Nanobody substitutions against an Alistipes fibronectin type III domain-containing protein

The target is a fibronectin type III domain-containing protein from Alistipes.

Target sequence: MKKLLPLLFLLLPVGCEVLEEDISHDRVPVVAPADKVSVAAGTVDFRWAAVEYATGYEFTAVSPSFAAAGRVVADTVIRADTLARRFGCRLSLPAGEYEWCVTGFNGGYKTPSEIRSLTVLPAEEPQEPSQSE

Starting nanobody: DVQLVESGGGLVQPGGSLRLSCAASGFTFSSYIMGWFRQAPGKEREFIGAINQVGNISFYAVSEWGRFTISRDNSKNTLYLQMNSLRPEDTAVYYCAALTRNRRMGSGYVDYWGQGTLVTVSS

Modelled complex:
């Protein structure tokens, strides 16, 4: 008399899903420059604070605007696999109109794109002392 | 043979300034994103920032924004780090790095490392 043992085939999961924190409702804390500000031509600093659970940031700047299909001035991805709490880009910008945004991302999610505008003025000439005549 | 040679390190008082230089040879300097890292005693190497090939875009990932400025001179194959308002916690070995020729950051994306220059900030 043969004893038949049931063969149970367990289907193992083919892969593991990596759970990422959903940062799609978070905002990148922008430090500078303020939206709709004017600055002098030359070096312009764009600064923001870390987004919790972000693994990187994408910085984009265009001239004159995104809506006008403007020229891409910067398109940069920064991997944030460090303990740094502040990040930034420093751009050399001639006079003109610009829009920019920074988004945080991880493996599954991105923060919303919050577009900011910037006017860059011609560089100021050195002021000369007043002379009396 | 690729070489990255840092110089300009030394002893400086708190509140002082230093300018580090990194002389590059053996590769096309202008085709690389260049970066600075530092390693304090007993700590992991920390990314400071990087500068793109042309030198018109720089990125920073340090706790004290605005004290450090990265620049480059492609005609001299030299990378610079200007450090102002130095503090004792800035004491570290500072490393020049040639980053992989894309927009990626972090130590996992470094093609070439310098040997380091020691900066000591002490009263």
């Amino acid at each position: 008399m043969k004893k038949l043992l049931p063969l149970l085939f367990l289907l193992l999961p083919v892969g593991c899903e990596v759970l990422e924190e959903d940062i799609s409702h978070d905002r990148v804390p922008v430090v500078a420059p303020a939206d709709k500000v004017s600055v002098a031509a030359g070096t312009v600093d764009f600064r923001w604070a870390a987004v919790e659970y972000a693994t990187g940031y994408e910085f984009t700047a265009v001239s004159p605007s995104f809506a006008a299909a403007g020229r891409v001035v910067a398109d940069t991805v920064i991997r944030a696999d460090t303990l740094a709490r502040r990040f930034g880009c420093r751009l050399s910008l001639p006079a003109g109109e610009y829009e920019w945004c920074v988004t945080g991302f991880n493996g599954g999610y991105k923060t919303p794109s919050e577009i900011r505008s910037l006017t860059v003025l011609p560089a100021e000439e050195p002021q000369e002392p007043s002379q009396s005549e | 043979d690729v070489q990255l040679v840092e110089s300009g390190g030394g002893l400086v008082q708190p509140g002082g300034s230093l300018r580090l230089s990194c002389a590059a040879s053996g590769f096309t300097f202008s085709s690389y994103i260049m970066g600075w890292f530092r390693q304090a005693p007993g700590k992991e190497r920390e990314f400071i920032g990087a500068i793109n090939q042309v030198g018109n875009i720089s990125f920073y990932a340090v706790s004290e924004w605005g004290r450090f400025t990265i620049s480059r001179d492609n005609s001299k194959n030299t990378l610079y780090l200007q450090m102002n308002s130095l503090r004792p916690e800035d004491t570290a070995v500072y490393y020049c790095a040639a980053l992989t020729r894309n927009r990626r950051m972090g130590s996992g994306y470094v093609d070439y490392w310098g040997q380091g220059t020691l900066v000591t900030v002490s009263s």

All structures and binding effects described here are computed, not measured in a laboratory.

The first variant combines I57->Y and F59->S in the binder's CDR2 with M105->Q in CDR3. In the starting design, the initial baseline, I57 rests against target A74 and L91, F59 against I78 and C89, and M105 against I78. Computed binding goes down. The variant cannot be placed reliably on the target; a loss of nonpolar contact is plausible, but no single substitution can be blamed.

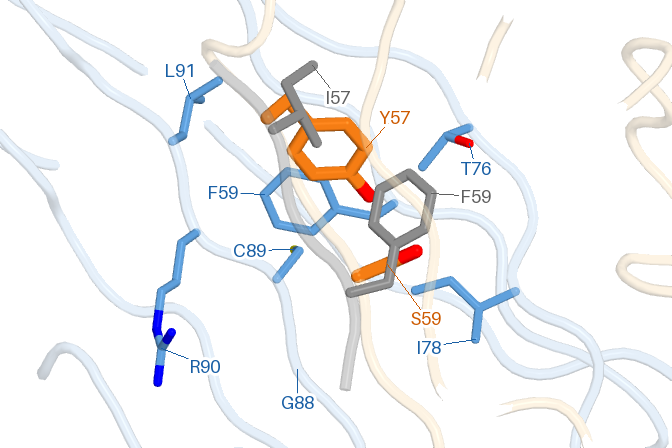
I57->Y and F59->S near target I78, C89 and L91, with old side chains gray, new ones orange and target residues blue. Only one of the repeated predictions is pictured each time, with dashes for its possible hydrogen bonds; the text follows the consensus of the predictions, so the two can differ.

M105->Q alone puts a polar amide in place of the methionine touching target I78. The predicted effect is negative. The binding position is again uncertain, so a preference for a nonpolar side chain here is only an inference.

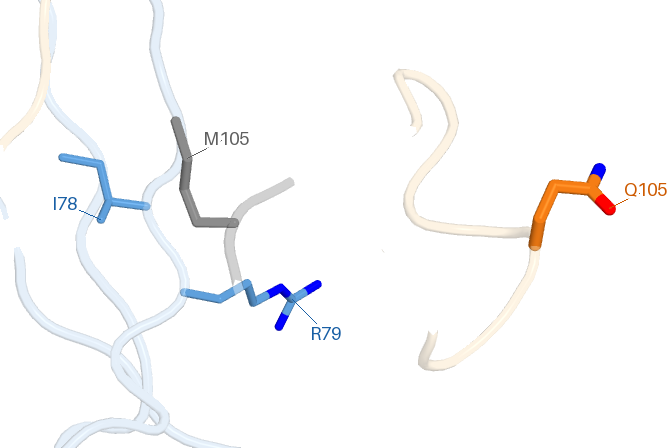
M105->Q beside target I78 and R79, with the variant overlaid on the baseline pose.

S58->N alters a CDR2 residue whose backbone hydrogen-bonds to that of target R90. The calculation disfavors it and yields no dependable arrangement of the complex to show why.

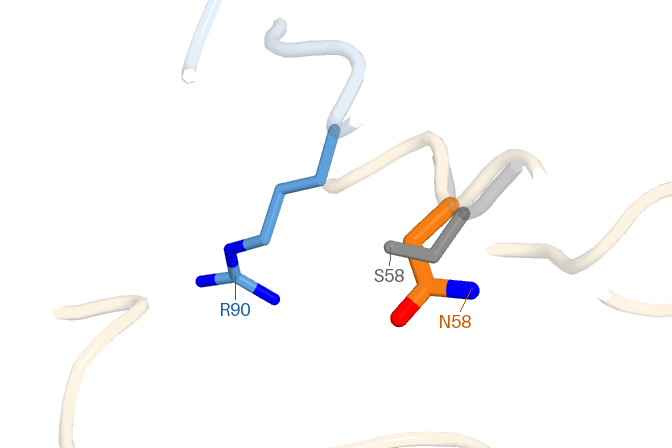
S58->N beside target R90.

N56->E adds a negative charge where CDR2 pairs with the backbone of target S92. The modelled interaction gets weaker. Without a reliable pose, the cause remains open.

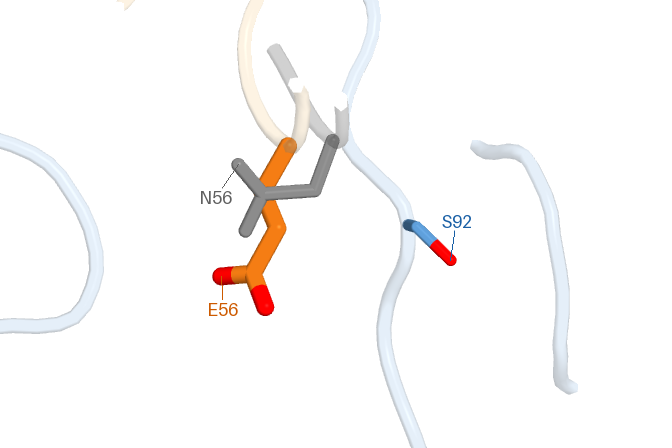
N56->E beside target S92.

I57->M exchanges the branched side chain lying against target A74 and L91 for a longer, flexible one. Computed binding goes up, and this variant becomes the baseline. M57 keeps both contacts and also reaches the target's F59 and C89, suggesting that it fills this hydrophobic patch better. Binder R103 also gains a backbone hydrogen bond with target V77.

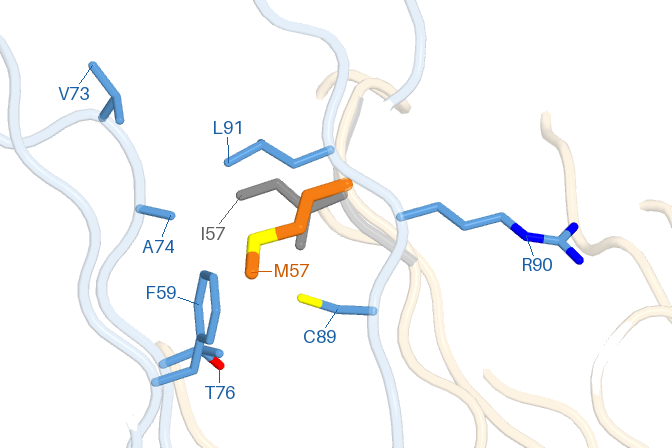
I57->M among target F59, A74, C89 and L91.

The next variant combines F59->M, R104->E and M105->I. In the baseline, binder F59 contacts target W48, I78, G88 and C89, R104 grazes V77, and M105 pairs with the backbone of V77 and R79. The set is predicted to stabilize the complex greatly, and all three substitutions are carried forward. M59 lies against target T76, I78 and C89, I105 retains the backbone bonds, and E104 touches V77 and forms a salt bridge with R79. Elsewhere, binder F47 reaches target I78, M57 reaches T76, and V62 pairs with the backbone of R86. An acid probably suits the positive R79 better than another arginine does, although this variant cannot separate the three contributions.

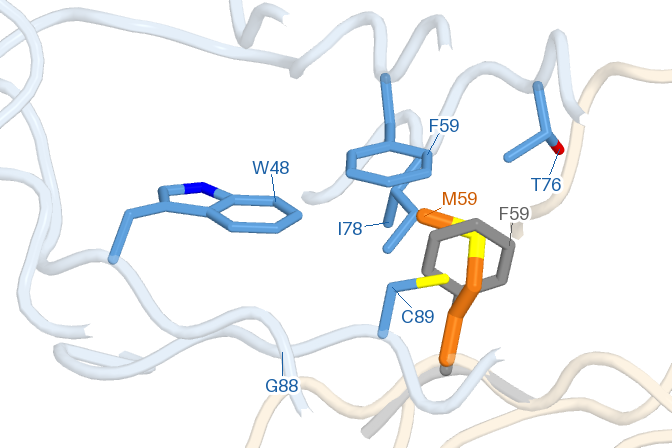
Binder F59->M among target W48, T76, I78 and C89.

S58->V, G106->A and Y109->K are made together. S58 pairs with target R90, while in CDR3, G106 brushes target R79 and Y109 hydrogen-bonds to it. The modelled interaction gets much weaker. V58 keeps its backbone bond, but neither A106 nor K109 holds a steady target contact. Binder V62 also loses its bond to target R86, and E104 its packing against V77. Disruption around R79 may contribute, though the effects are confounded.

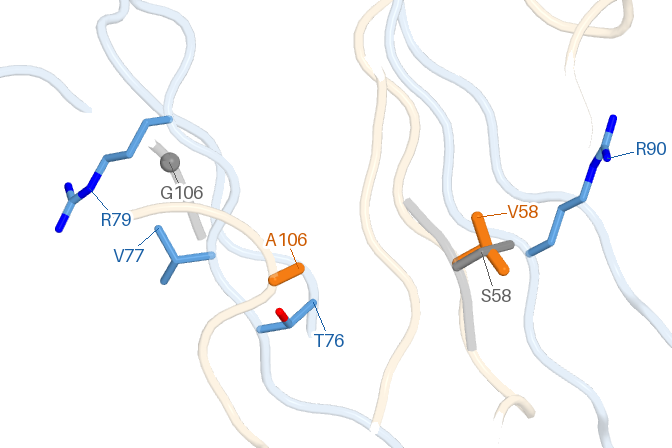
S58->V and G106->A with target T76, V77, R79 and R90.

S58->G removes the side chain from the residue paired with target R90. Computed binding goes down sharply. The backbone bond survives and binder W65 gains contacts with target D45 and G88, so the contacts do not explain the drop. Glycine's flexibility may make the paired strand more costly to hold in shape.

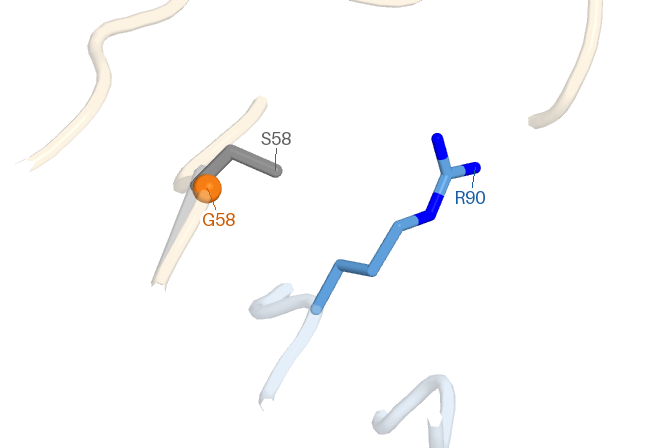
S58->G beside target R90.

I105->Q places a polar side chain where CDR3 pairs with the backbone of target V77 and R79. It is strongly disfavored by the calculation. Q105 loses that pairing and only skims R79, while binder M59, W65 and E104 lose packing against target C89, R86 and V77, respectively. Since glutamine fares worse than both methionine and isoleucine, a hydrophobic side chain probably helps seat this stretch of the loop.

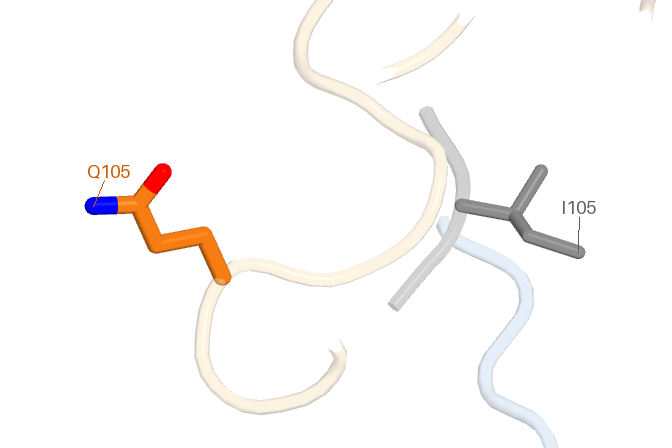
I105->Q, with the baseline binder overlaid on the variant's pose and no target residue near enough to draw.

E104->Q neutralizes the residue that touches target V77 and forms a salt bridge with R79, while keeping nearly the same shape. The predicted effect is large and negative. Q104 still touches V77, but the salt bridge disappears, as does the contact of binder F47 with target I78. This points to charge as the main value of E104.

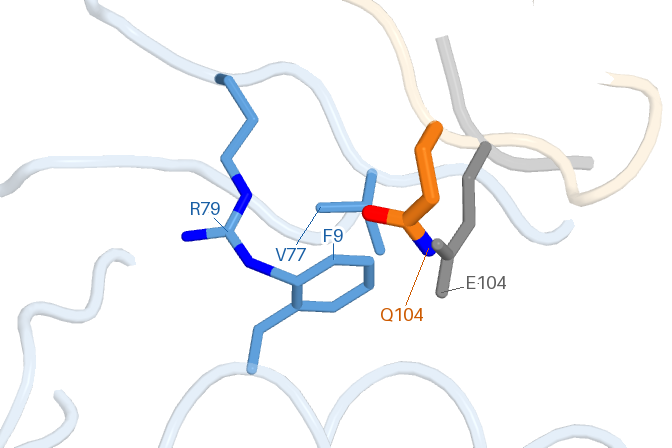
E104->Q with target F9, V77 and R79.

S58->T adds a methyl group to the serine opposite target R90. This is predicted to destabilize the complex substantially. The backbone bond persists, and the backbone of binder F68 gains a hydrogen bond to R90. However, binder F47, V62 and Y109 lose interactions with target I78, R86 and R79, respectively. Such scattered losses suggest that the branched side chain shifts how the binder sits.

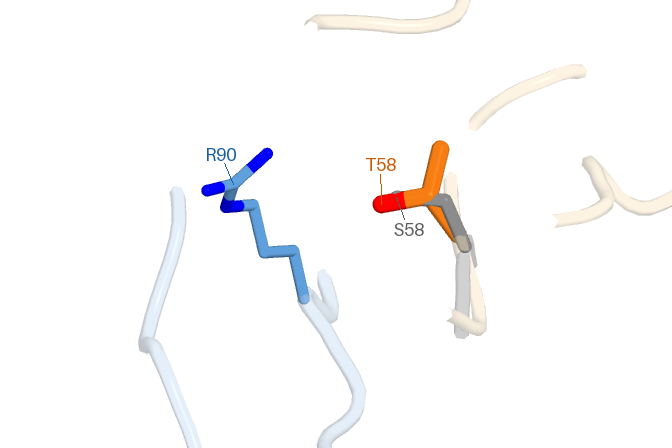
S58->T beside target R90.

Another variant joins S58->G with R103->H and G106->R. S58 pairs with target R90, and G106 lies at the edge of R79. Binder R103 forms salt bridges with target E58 and D75, plus backbone hydrogen bonds with T76 and V77. Computed binding goes down steeply. G58 and H103 keep their backbone bonds, but both salt bridges vanish. R106 presses a like charge against target R79, which loses its hydrogen bond with binder Y109. Both charge changes look unfavorable, but S58->G alone already carries a large penalty, so their share is unclear.

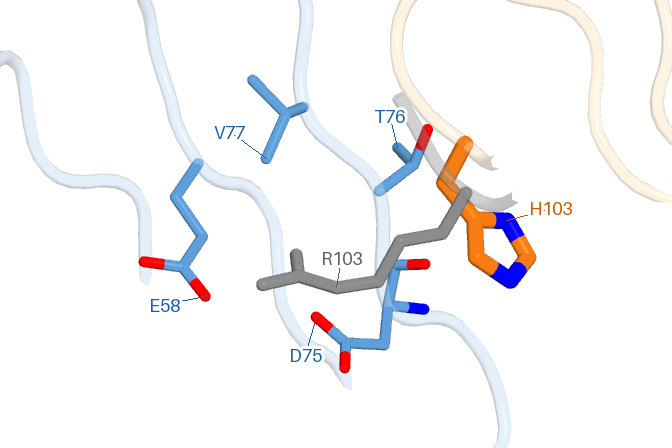
R103->H with target E58, D75, T76 and V77.

S58->Q gives the position paired with target R90 a longer polar side chain. The modelled interaction gets weaker. Q58 keeps the backbone bond and adds packing and another hydrogen bond to R90, and binder Y60 gains contact with target G88 and C89. Meanwhile, binder T69 loses its hydrogen bond to R90, and M59 leaves target T76. The new contacts may simply displace more useful ones.

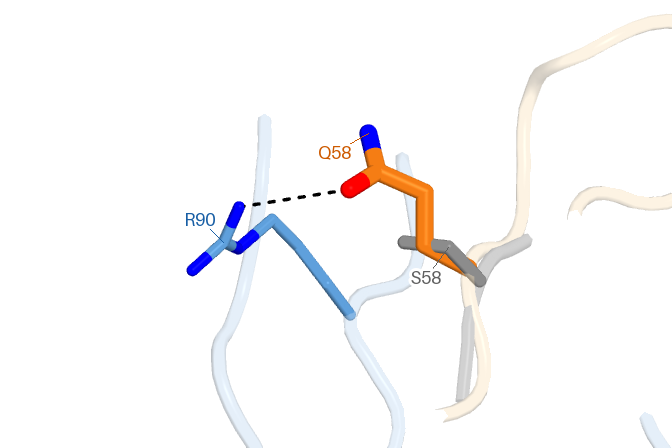
S58->Q beside target R90.

I33->T makes a CDR1 residue with no persistent target contact smaller and more polar. The calculation favors it, and it joins the baseline. T33 makes no steady contact either, while binder F47 loses its contact with target I78 and Y109 its hydrogen bond to R79. The contacts do not account for the gain, which may be an indirect effect on loop shape.

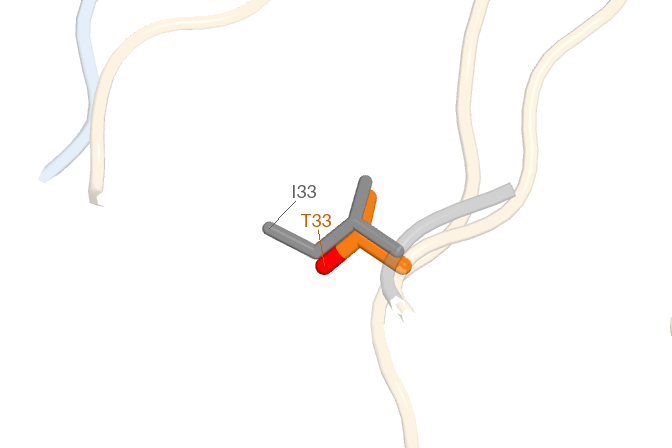
I33->T, with no target residue near enough to draw.

R103->G removes the side chain that bridges to target E58 and D75, at a residue whose backbone bonds to T76 and V77. The predicted effect is strongly negative. G103 retains no steady contact, even through its backbone. The arginine therefore appears both to complement the acidic patch and to hold CDR3 against the target strand.

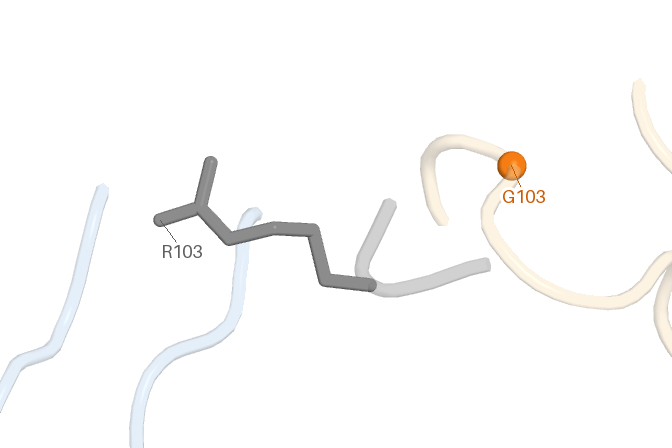
R103->G, with the baseline binder overlaid on the variant's pose and no target residue near enough to draw.

S58->T, E104->R and Y109->V are applied together. S58 pairs with target R90, E104 lies against V77 and forms a salt bridge with R79, and Y109 now has no steady contact. The combination is heavily disfavored by the calculation. T58 keeps its backbone bond, but neither R104 nor V109 engages the target steadily. Binder V62 loses packing against target R86, and W65 trades V31 and W48 for G88. Repulsion between R104 and target R79 is a likely factor, although S58->T is costly by itself.

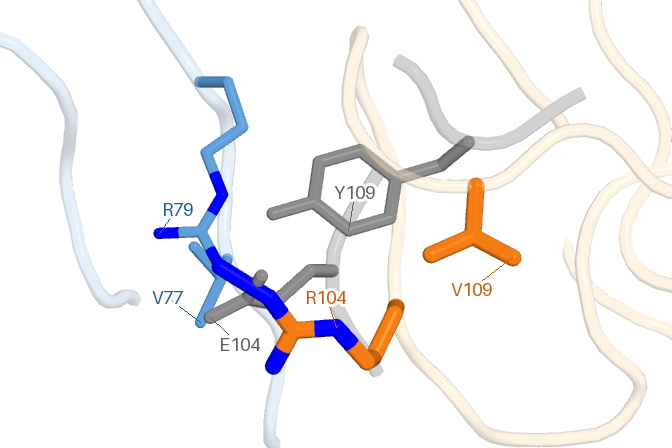
E104->R and Y109->V with target V77 and R79.

The best design overall carries I33->T, I57->M, F59->M, R104->E and M105->I. Its modelled interaction is far stronger than that of the starting nanobody, and its interface is predicted with confidence.

Final nanobody: DVQLVESGGGLVQPGGSLRLSCAASGFTFSSYTMGWFRQAPGKEREFIGAINQVGNMSMYAVSEWGRFTISRDNSKNTLYLQMNSLRPEDTAVYYCAALTRNREIGSGYVDYWGQGTLVTVSS

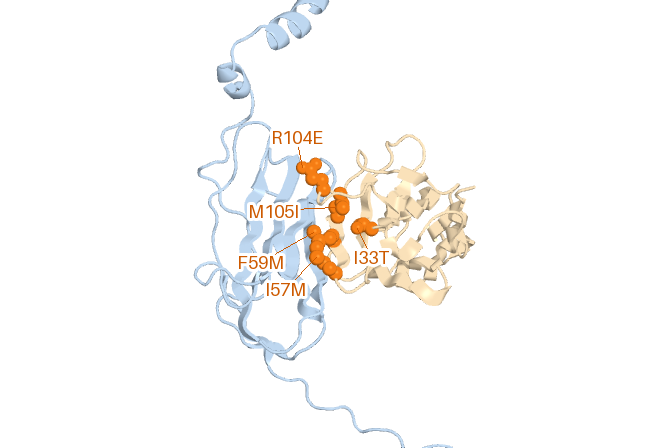
The final complex, with the target pale blue, the binder pale orange and the substituted side chains as orange spheres.

The predictions favor a binder that pairs its backbone with two stretches of this target. Binder N56, S58, Y60 and V62 run along target S92, R90, G88 and R86, while R103 and I105 bond to target V77 and R79. Hydrophobic side chains cover the surface between these stretches: M57 on target A74, T76, C89 and L91, M59 on T76, I78 and C89, and I105 on I78. Methionine at 57 is supported by a single substitution, whereas M59 and I105 enter only as part of a group. The framework adds W65 against target V31, R47, W48 and R86, and a hydrogen bond from T69 to R90.

The calculation also favors matched charges in CDR3, with arginine at 103 facing target E58 and D75, and glutamate at 104 facing R79. It prefers serine at binder position 58 to every alternative tried, asparagine to glutamate at 56, and threonine to isoleucine at 33. The changes it argues against are removing either CDR3 salt bridge, placing glutamine at 105, enlarging or removing the side chain at 58 and, on the weaker evidence of combined variants, adding positive charge near target R79.